Designing a minibinder for cytochrome b-c1 complex subunit 7

The target is cytochrome b-c1 complex subunit 7: MQLREAAHRSLLSAALRRREMLASLWNRASTAYRAKVGRELSNHGLLYEDCLIETEEVKLALKRLPPDVLNAREQRLKRAMVLSSQIKTLPPEVAEKLDPFESYLGPYLEQVKKEKEELLLTK

The starting binder is: MPHLTEVEKLGYSIYVLDIVMQDPDKVTLDEARFMIEYIRESDVDPEEAAELIEYFREIVAARQQ

Computed backbone of the complex, before any changes:
Amino acid sequence: MQLREAAHRSLLSAALRRREMLASLWNRASTAYRAKVGRELSNHGLLYEDCLIETEEVKLALKRLPPDVLNAREQRLKRAMVLSSQIKTLPPEVAEKLDPFESYLGPYLEQVKKEKEELLLTK
Amino acid sequence: MPHLTEVEKLGYSIYVLDIVMQDPDKVTLDEARFMIEYIRESDVDPEEAAELIEYFREIVAARQQ
């Protein structure tokens, strides 16, 4: 019993050290990754939230967008598809005016997630 | 990835990032391998790219054990 418990704690300690190592790597690397993603988004005239995979929560959030916000998103996606098909990017002076991390969907995603959580509590 | 456009690759990288931010234990072997190649093909500074690649290489190693 004591040997098995000591072995289990040793494995847990090693797993925690590995997880701390990965978190440290990510903390150092995440700024560079965000910068890369931001440049690529701006070069195609996209926002980060335009590119989210359409999970059920994202689909529900998209349905709640004001029509003008949804239309602007659709126009950004159409432009990006055209640019990508032509192997082109936006001129730098246009690209730099975009804040690719501006959030328009986040509030609706939070709303959808809270509603889902409330539904689970009524079971 | 020669069949994916640059926009599709960007979108998939954002998908994997979202998993990393929520729960890195859910990043799959294929997703980590994609990120390694995507970063290698990018214009990210070599020193920064090496750190990003090391991060995903550690995940690949963990999934193969």

All structures and outcomes here are computed predictions, not measurements.

1. Which way does affinity move if we change the binder's glycine 11 to isoleucine and aspartate 25 to glutamate? Upward, by prediction, so both changes stay. In the first helix, Gly11 only grazes the target's Cys51, whereas Ile11 packs against it. Loop residue 25 loses its salt bridge to the target's Arg19, so the added packing is the likelier benefit.

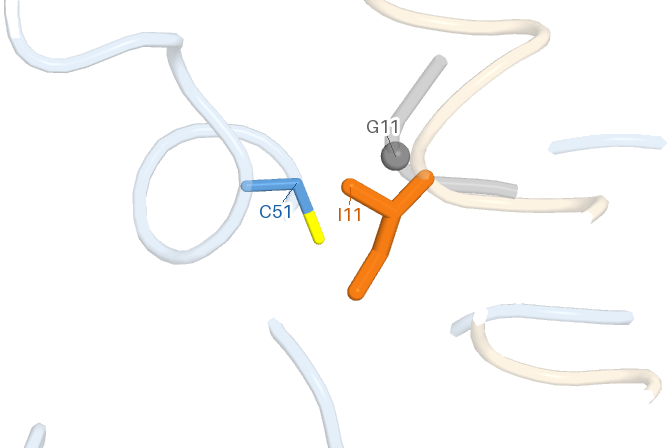
Glycine 11 to isoleucine beside Cys51, with the old side chain gray, the new one orange and the target blue. These views use one predicted model apiece and draw its polar contacts as dashes; the discussion ignores those that don't recur across predictions.

2. What happens to binding with isoleucine 11 to valine and methionine 35 to tyrosine? It is predicted to weaken, and we drop both. Ile11 rested on the target's Cys51 and Met35, in the second helix, on its Tyr33. The new design has no reliable placement, so the cause is unclear.

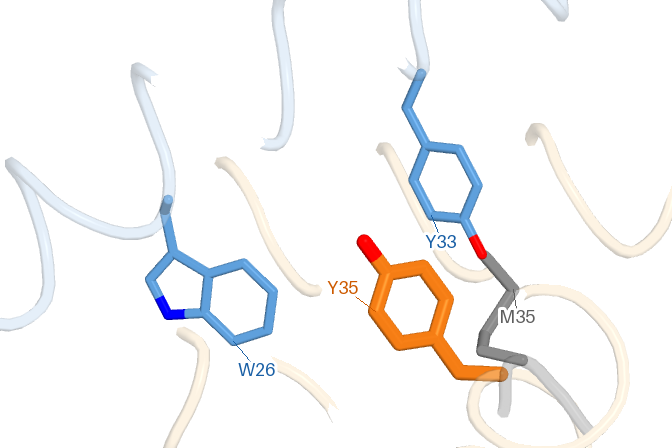
Methionine 35 to tyrosine, with the target's Trp26 and Tyr33.

3. With tyrosine 15 to tryptophan, how would the binder fare against the best design so far? Likely better, and it takes over. Trp15 keeps the packing on the target's Ile53 and adds a hydrogen bond to the backbone of Cys51, plausibly securing the first helix. The binder's Val7, Ile14 and Ile19 also gain contacts.

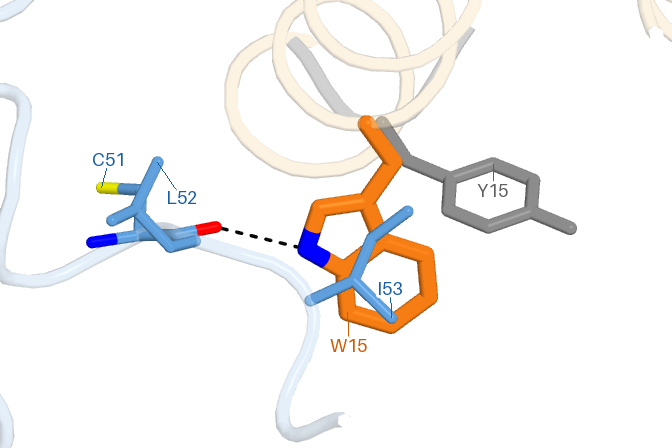
Tyrosine 15 to tryptophan, with the target's Cys51, Leu52 and Ile53.

4. Where does affinity go with serine 13 to glycine and tyrosine 55 to asparagine? Sharply down in the prediction, so neither stays. Gly13 loses serine's hydrogen bond to the target's Tyr33. In the third helix, Tyr55 covered the target's Leu22, Leu25 and Trp26, a greasy patch that small, polar asparagine hardly reaches. Either loss could matter.

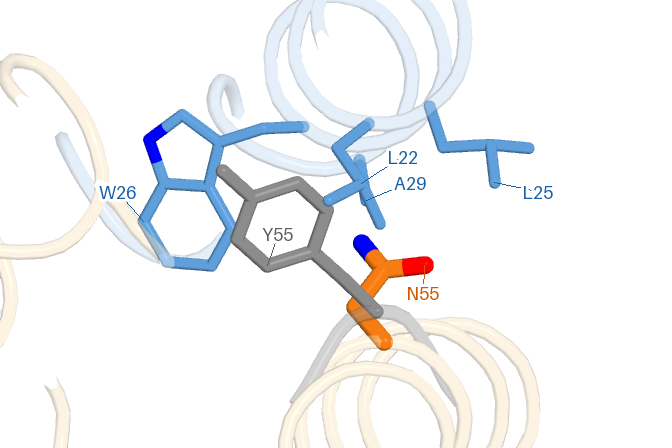
Tyrosine 55 to asparagine, with the target's Leu22, Leu25, Trp26 and Ala29.

5. What if we go with isoleucine 14 to threonine and tryptophan 15 to glutamine? Predicted binding improves, and we keep both. Thr14 holds the target's Tyr48 and Cys51 but releases Val37 and Leu41, while the binder's Leu17 picks up Val37 and Tyr48. Gln15 preserves the bond to Cys51's backbone and the packing on Ile53, so a ring seems unnecessary there. Neither change can take sole credit.

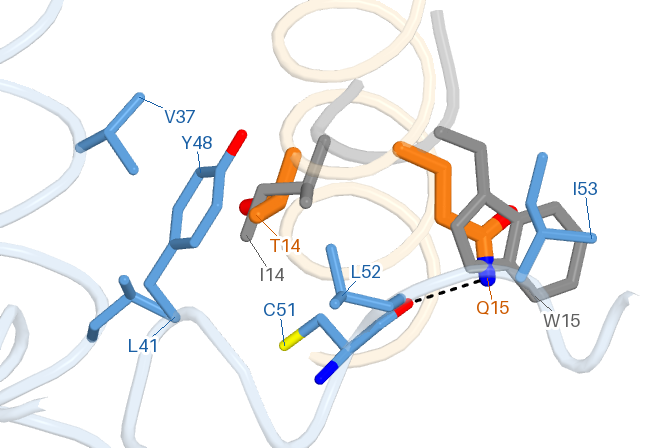
Isoleucine 14 to threonine and tryptophan 15 to glutamine, near the target's Tyr48, Cys51 and Ile53.

6. How would a binder carrying isoleucine 11 to threonine and leucine 52 to tyrosine compare? Likely far worse, and it is set aside. Ile11 by now touches the target's Leu46 and Cys51, but threonine reaches only Cys51. In the third helix, Tyr52 trades the target's Trp26 and Tyr33 for Ala32, perhaps too bulky to sit where leucine did.

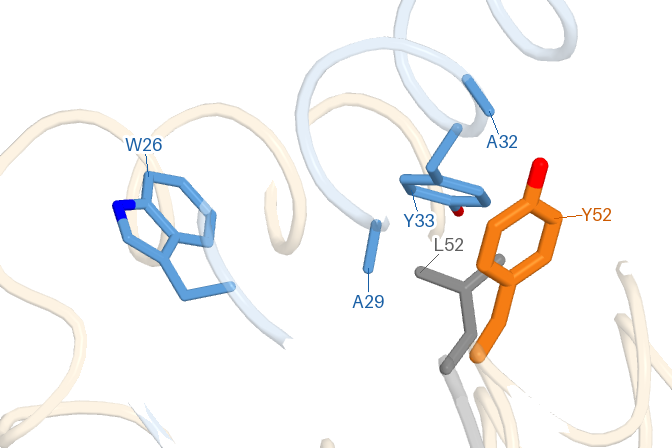
Leucine 52 to tyrosine, with the target's Trp26, Ala29, Ala32 and Tyr33.

7. Which way does affinity shift with aspartate 43 to glutamate and alanine 62 to arginine? Downward, as modelled, so we drop them. Glu43 keeps the charge but loses the loop's salt bridge to the target's Arg39, suggesting that length matters. Residue 62 only brushes the target's Arg18 either way.

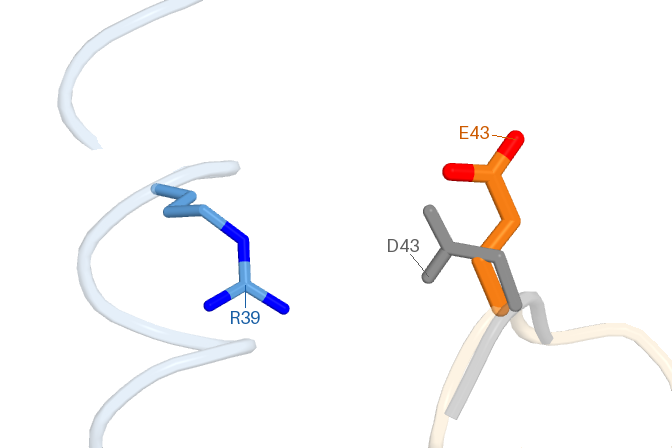
Aspartate 43 to glutamate, with the target's Arg39.

8. What do aspartate 18 to asparagine and tyrosine 55 to glutamine do to binding? It is predicted to get much weaker, and neither stays. Asn18 keeps one hydrogen bond to the target's Tyr48 but loses aspartate's backbone bond and packing there. Gln55 holds the target's Leu25 but gives up Leu22 and Trp26, again hinting that this patch favors a broad ring.

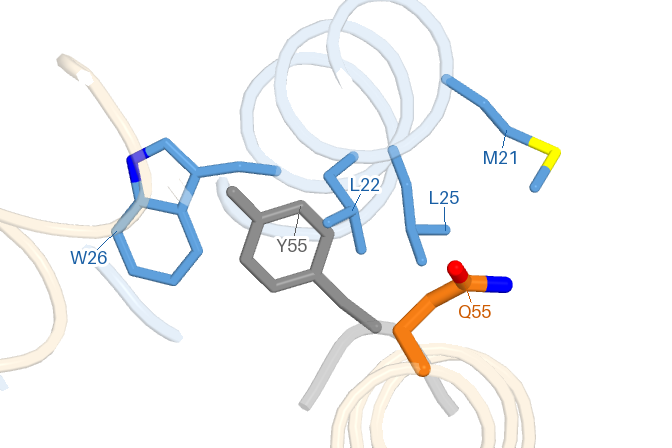
Tyrosine 55 to glutamine, with the target's Leu22, Leu25 and Trp26.

9. How would the binder fare with isoleucine 39 to glutamate and phenylalanine 56 to leucine? Likely worse, so we move on without them. Ile39 only grazed the target's Tyr33, while Glu39 hydrogen-bonds to it and pairs with Lys36, but sits near the like-charged Glu40. The binder shifts, and both residue 56 and Leu17 lose the target's Trp26, which may outweigh the new bonds.

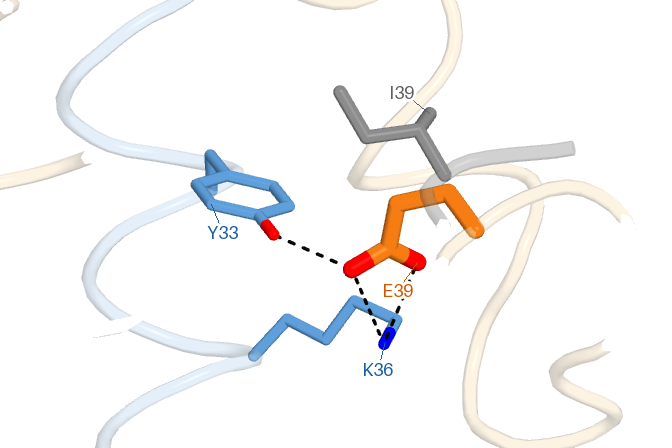
Isoleucine 39 to glutamate, with the target's Tyr33 and Lys36.

10. Where does affinity head with valine 44 to serine and glutamate 48 to aspartate? Nowhere much, by prediction, and the best design so far stands. Ser44 loses the loop's packing on the target's Lys36, apparently at little cost, while Asp48 still rests on the target's Ala32.

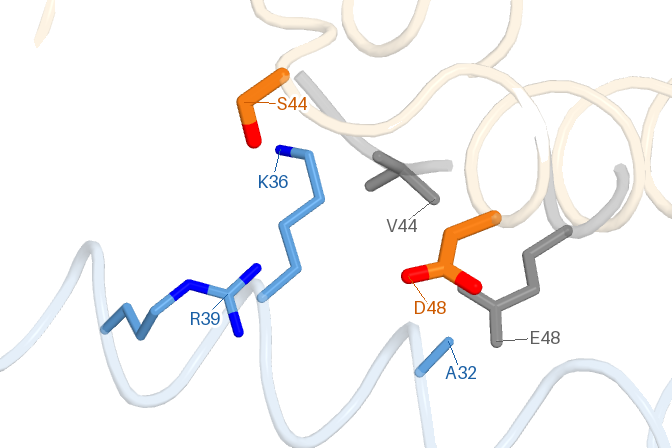
Valine 44 to serine and glutamate 48 to aspartate, with the target's Ala32, Lys36 and Arg39.

11. What happens with isoleucine 11 to proline and serine 13 to alanine? Predicted binding falls steeply, and we discard both. No trustworthy complex emerges, so new contacts are unknown. Ser13 was only skimming the target's Tyr33, whereas Ile11 packed on Leu46 and Cys51. Since proline also disrupts helices, it is the stronger suspect.

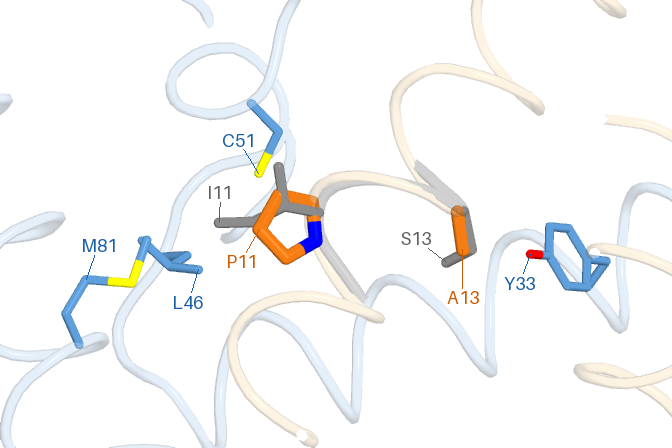
Isoleucine 11 to proline and serine 13 to alanine, overlaid on the earlier pose near the target's Tyr33, Leu46 and Cys51.

12. Were the binder to carry serine 13 to lysine and alanine 62 to isoleucine, how would it do? Likely far worse, so neither stays. Lys13 gains a salt bridge to the target's Glu40, and Ile62 loses alanine's faint touch on Arg18. Elsewhere the binder's Leu17 comes off the target's Trp26, so the long lysine may unsettle the first helix.

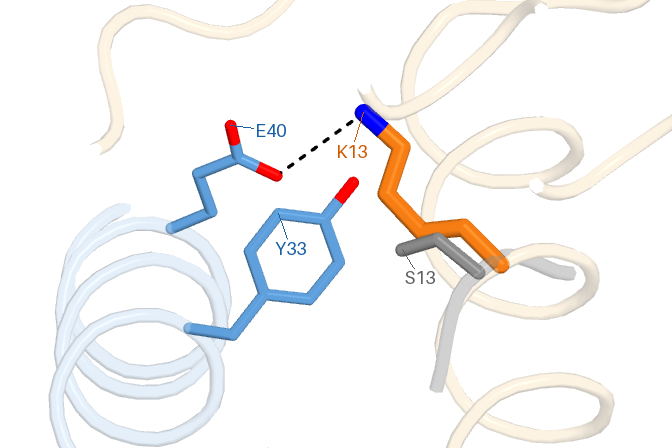
Serine 13 to lysine, with the target's Tyr33 and Glu40.

13. Which way does affinity move with isoleucine 11 to leucine? Far downward in the model, so isoleucine stays. Leu11 keeps the target's Cys51 but misses Leu46, and the binder's Leu52 slips off the target's Trp26. This lone change preserves size and greasiness, so branching pattern appears to matter.

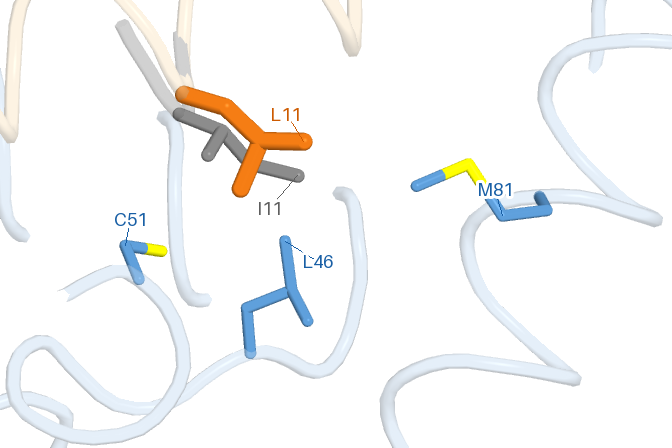
Isoleucine 11 to leucine, with the target's Leu46, Cys51 and Met81.

14. What becomes of binding with leucine 17 to methionine and isoleucine 19 to phenylalanine? It is predicted to weaken greatly, and both are dropped. Leu17 spans the target's Trp26, Tyr33, Val37 and Tyr48, but unbranched methionine keeps only Trp26 and Tyr33. Phe19 packs more firmly on the target's Ile53, seemingly too little to compensate.

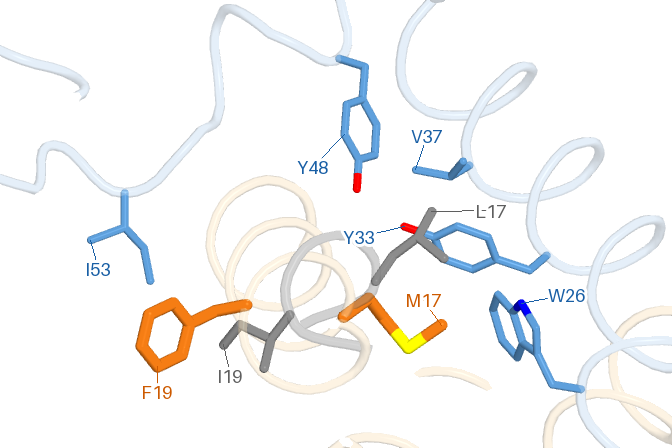
Leucine 17 to methionine and isoleucine 19 to phenylalanine, with the target's Trp26, Tyr33, Val37, Tyr48 and Ile53.

15. How would valine 7 to leucine and glutamate 48 to phenylalanine compare with the best design so far? Likely better, and both carry forward. Leu7 adds the target's Ala80 and Met81 to valine's His44 and Ser84. In the third helix, Phe48 extends from the target's Ala32 onto Arg28 and Ala29. Both plausibly bury more nonpolar surface, though their shares are unknown.

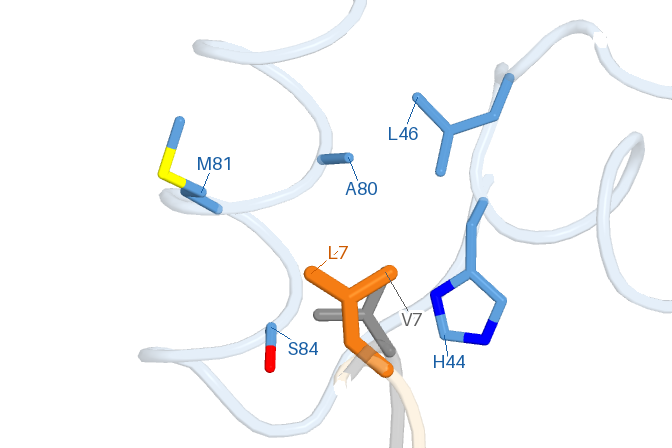
Valine 7 to leucine, with the target's His44, Ala80, Met81 and Ser84.

16. Where does affinity go with glutamine 64 to leucine? It is predicted to stay put, so glutamine remains. Near the binder's C-terminus, neither side chain has lasting contact with the target.

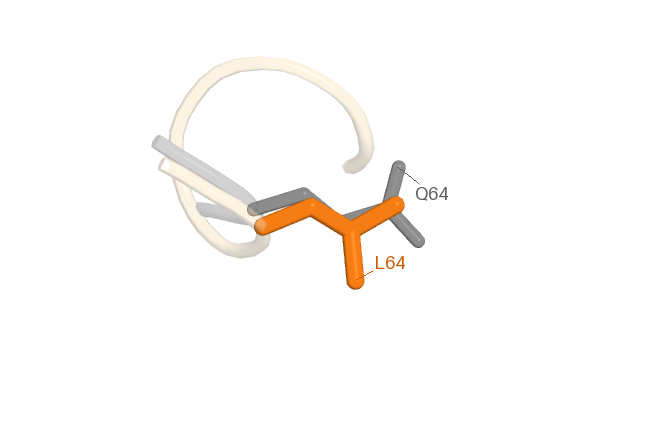
Glutamine 64 to leucine, with no target residue close enough to draw.

17. What happens if we go with serine 13 to alanine and valine 44 to isoleucine? Predicted binding is roughly unchanged, and we adopt neither. Ser13's hydrogen bond to the target's Tyr33 gives way to a backbone one, and Ile44 packs on Lys36 as valine did. That lysine loses the binder's Tyr38 but pairs with its Asp43, perhaps an even trade.

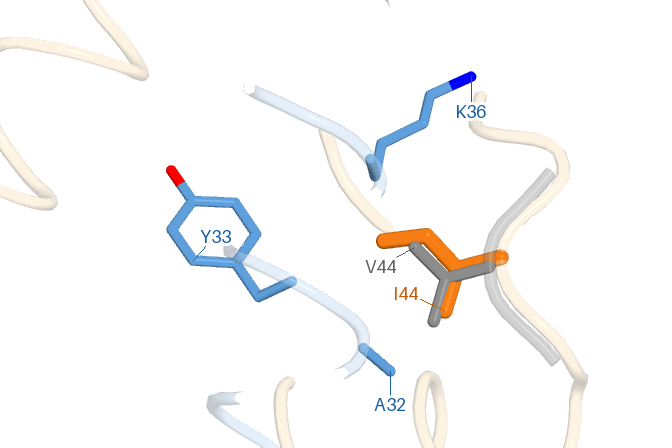
Valine 44 to isoleucine, with the target's Ala32, Tyr33 and Lys36.

18. How would the binder fare with aspartate 18 to arginine and leucine 52 to phenylalanine? Likely far worse, so both go. Arg18 loses the hydrogen bonds to the target's Tyr48 and brings positive charge near its Lys113. Phe52 keeps the target's Trp26 and Tyr33 but loses Ala29. Position 18 looks costlier, though it is never changed alone.

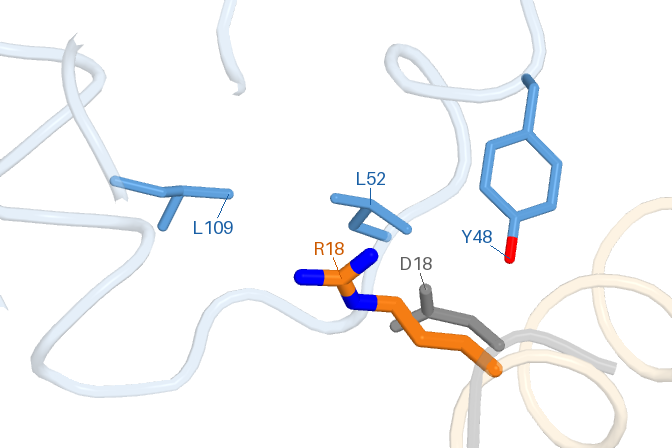
Aspartate 18 to arginine, with the target's Tyr48, Leu52 and Leu109.

19. Which way does affinity move with glutamate 25 to tyrosine and glutamate 58 to arginine? Downward, by prediction, and neither stays. Tyr25 gains packing on the target's Leu22 where glutamate had no stable partner. Arg58 still rests on the target's Met21 and Leu22, but reversing the charge removes the salt bridge and backbone bond to Arg18, the probable cost.

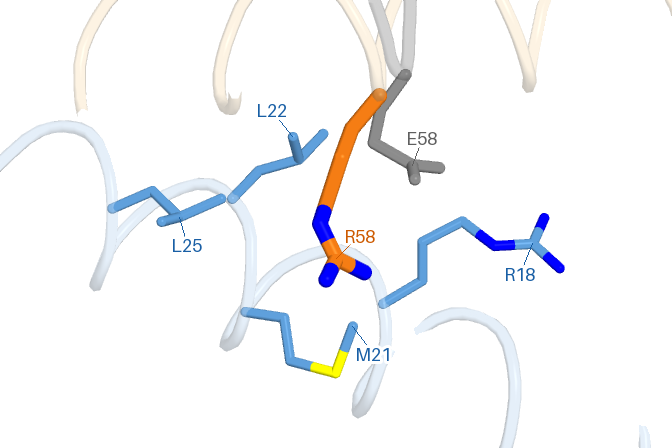
Glutamate 58 to arginine, with the target's Arg18, Met21 and Leu22.

The best overall is design 15, predicted to bind far better than the start: MPHLTELEKLIYSTQVLDIVMQDPEKVTLDEARFMIEYIRESDVDPEFAAELIEYFREIVAARQQ

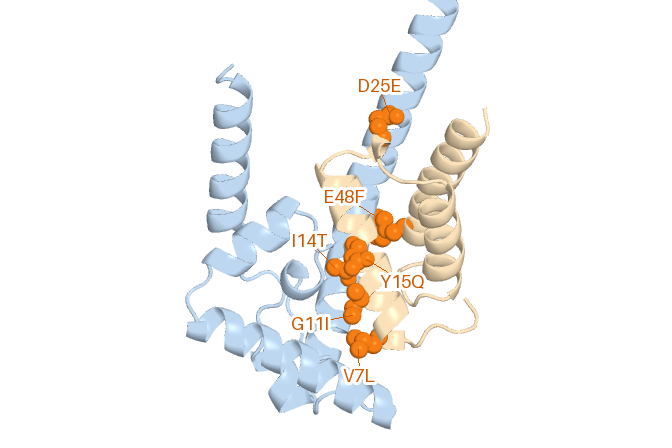
The final complex, with the target pale blue, the binder pale orange and changed side chains as orange spheres.

The predictions favor well-fitted nonpolar packing from the binder's first and third helices, though most evidence comes from paired changes. In the first, they favor Leu7 against the target's His44 and Met81, Ile11 on Cys51, and Leu17 across Trp26, Tyr33, Val37 and Tyr48. In the third, they favor Phe48 over the target's Ala29 and Ala32, Leu52 between Trp26 and Tyr33, and aromatic Tyr55 on Leu22 and Trp26.

Among polar binder residues, they favor Thr14 and Asp18 at the target's Tyr48, Gln15 bonding to Cys51's backbone, and Asp43 and Glu58 facing Arg39 and Arg18. Binder positions 44 and 64 look forgiving, and 13 accepts serine or alanine. The predictions argue against replacing Ile11, even with leucine, against rings at 52 or small polar side chains at 55, and against positive charge at 13, 18 or 58.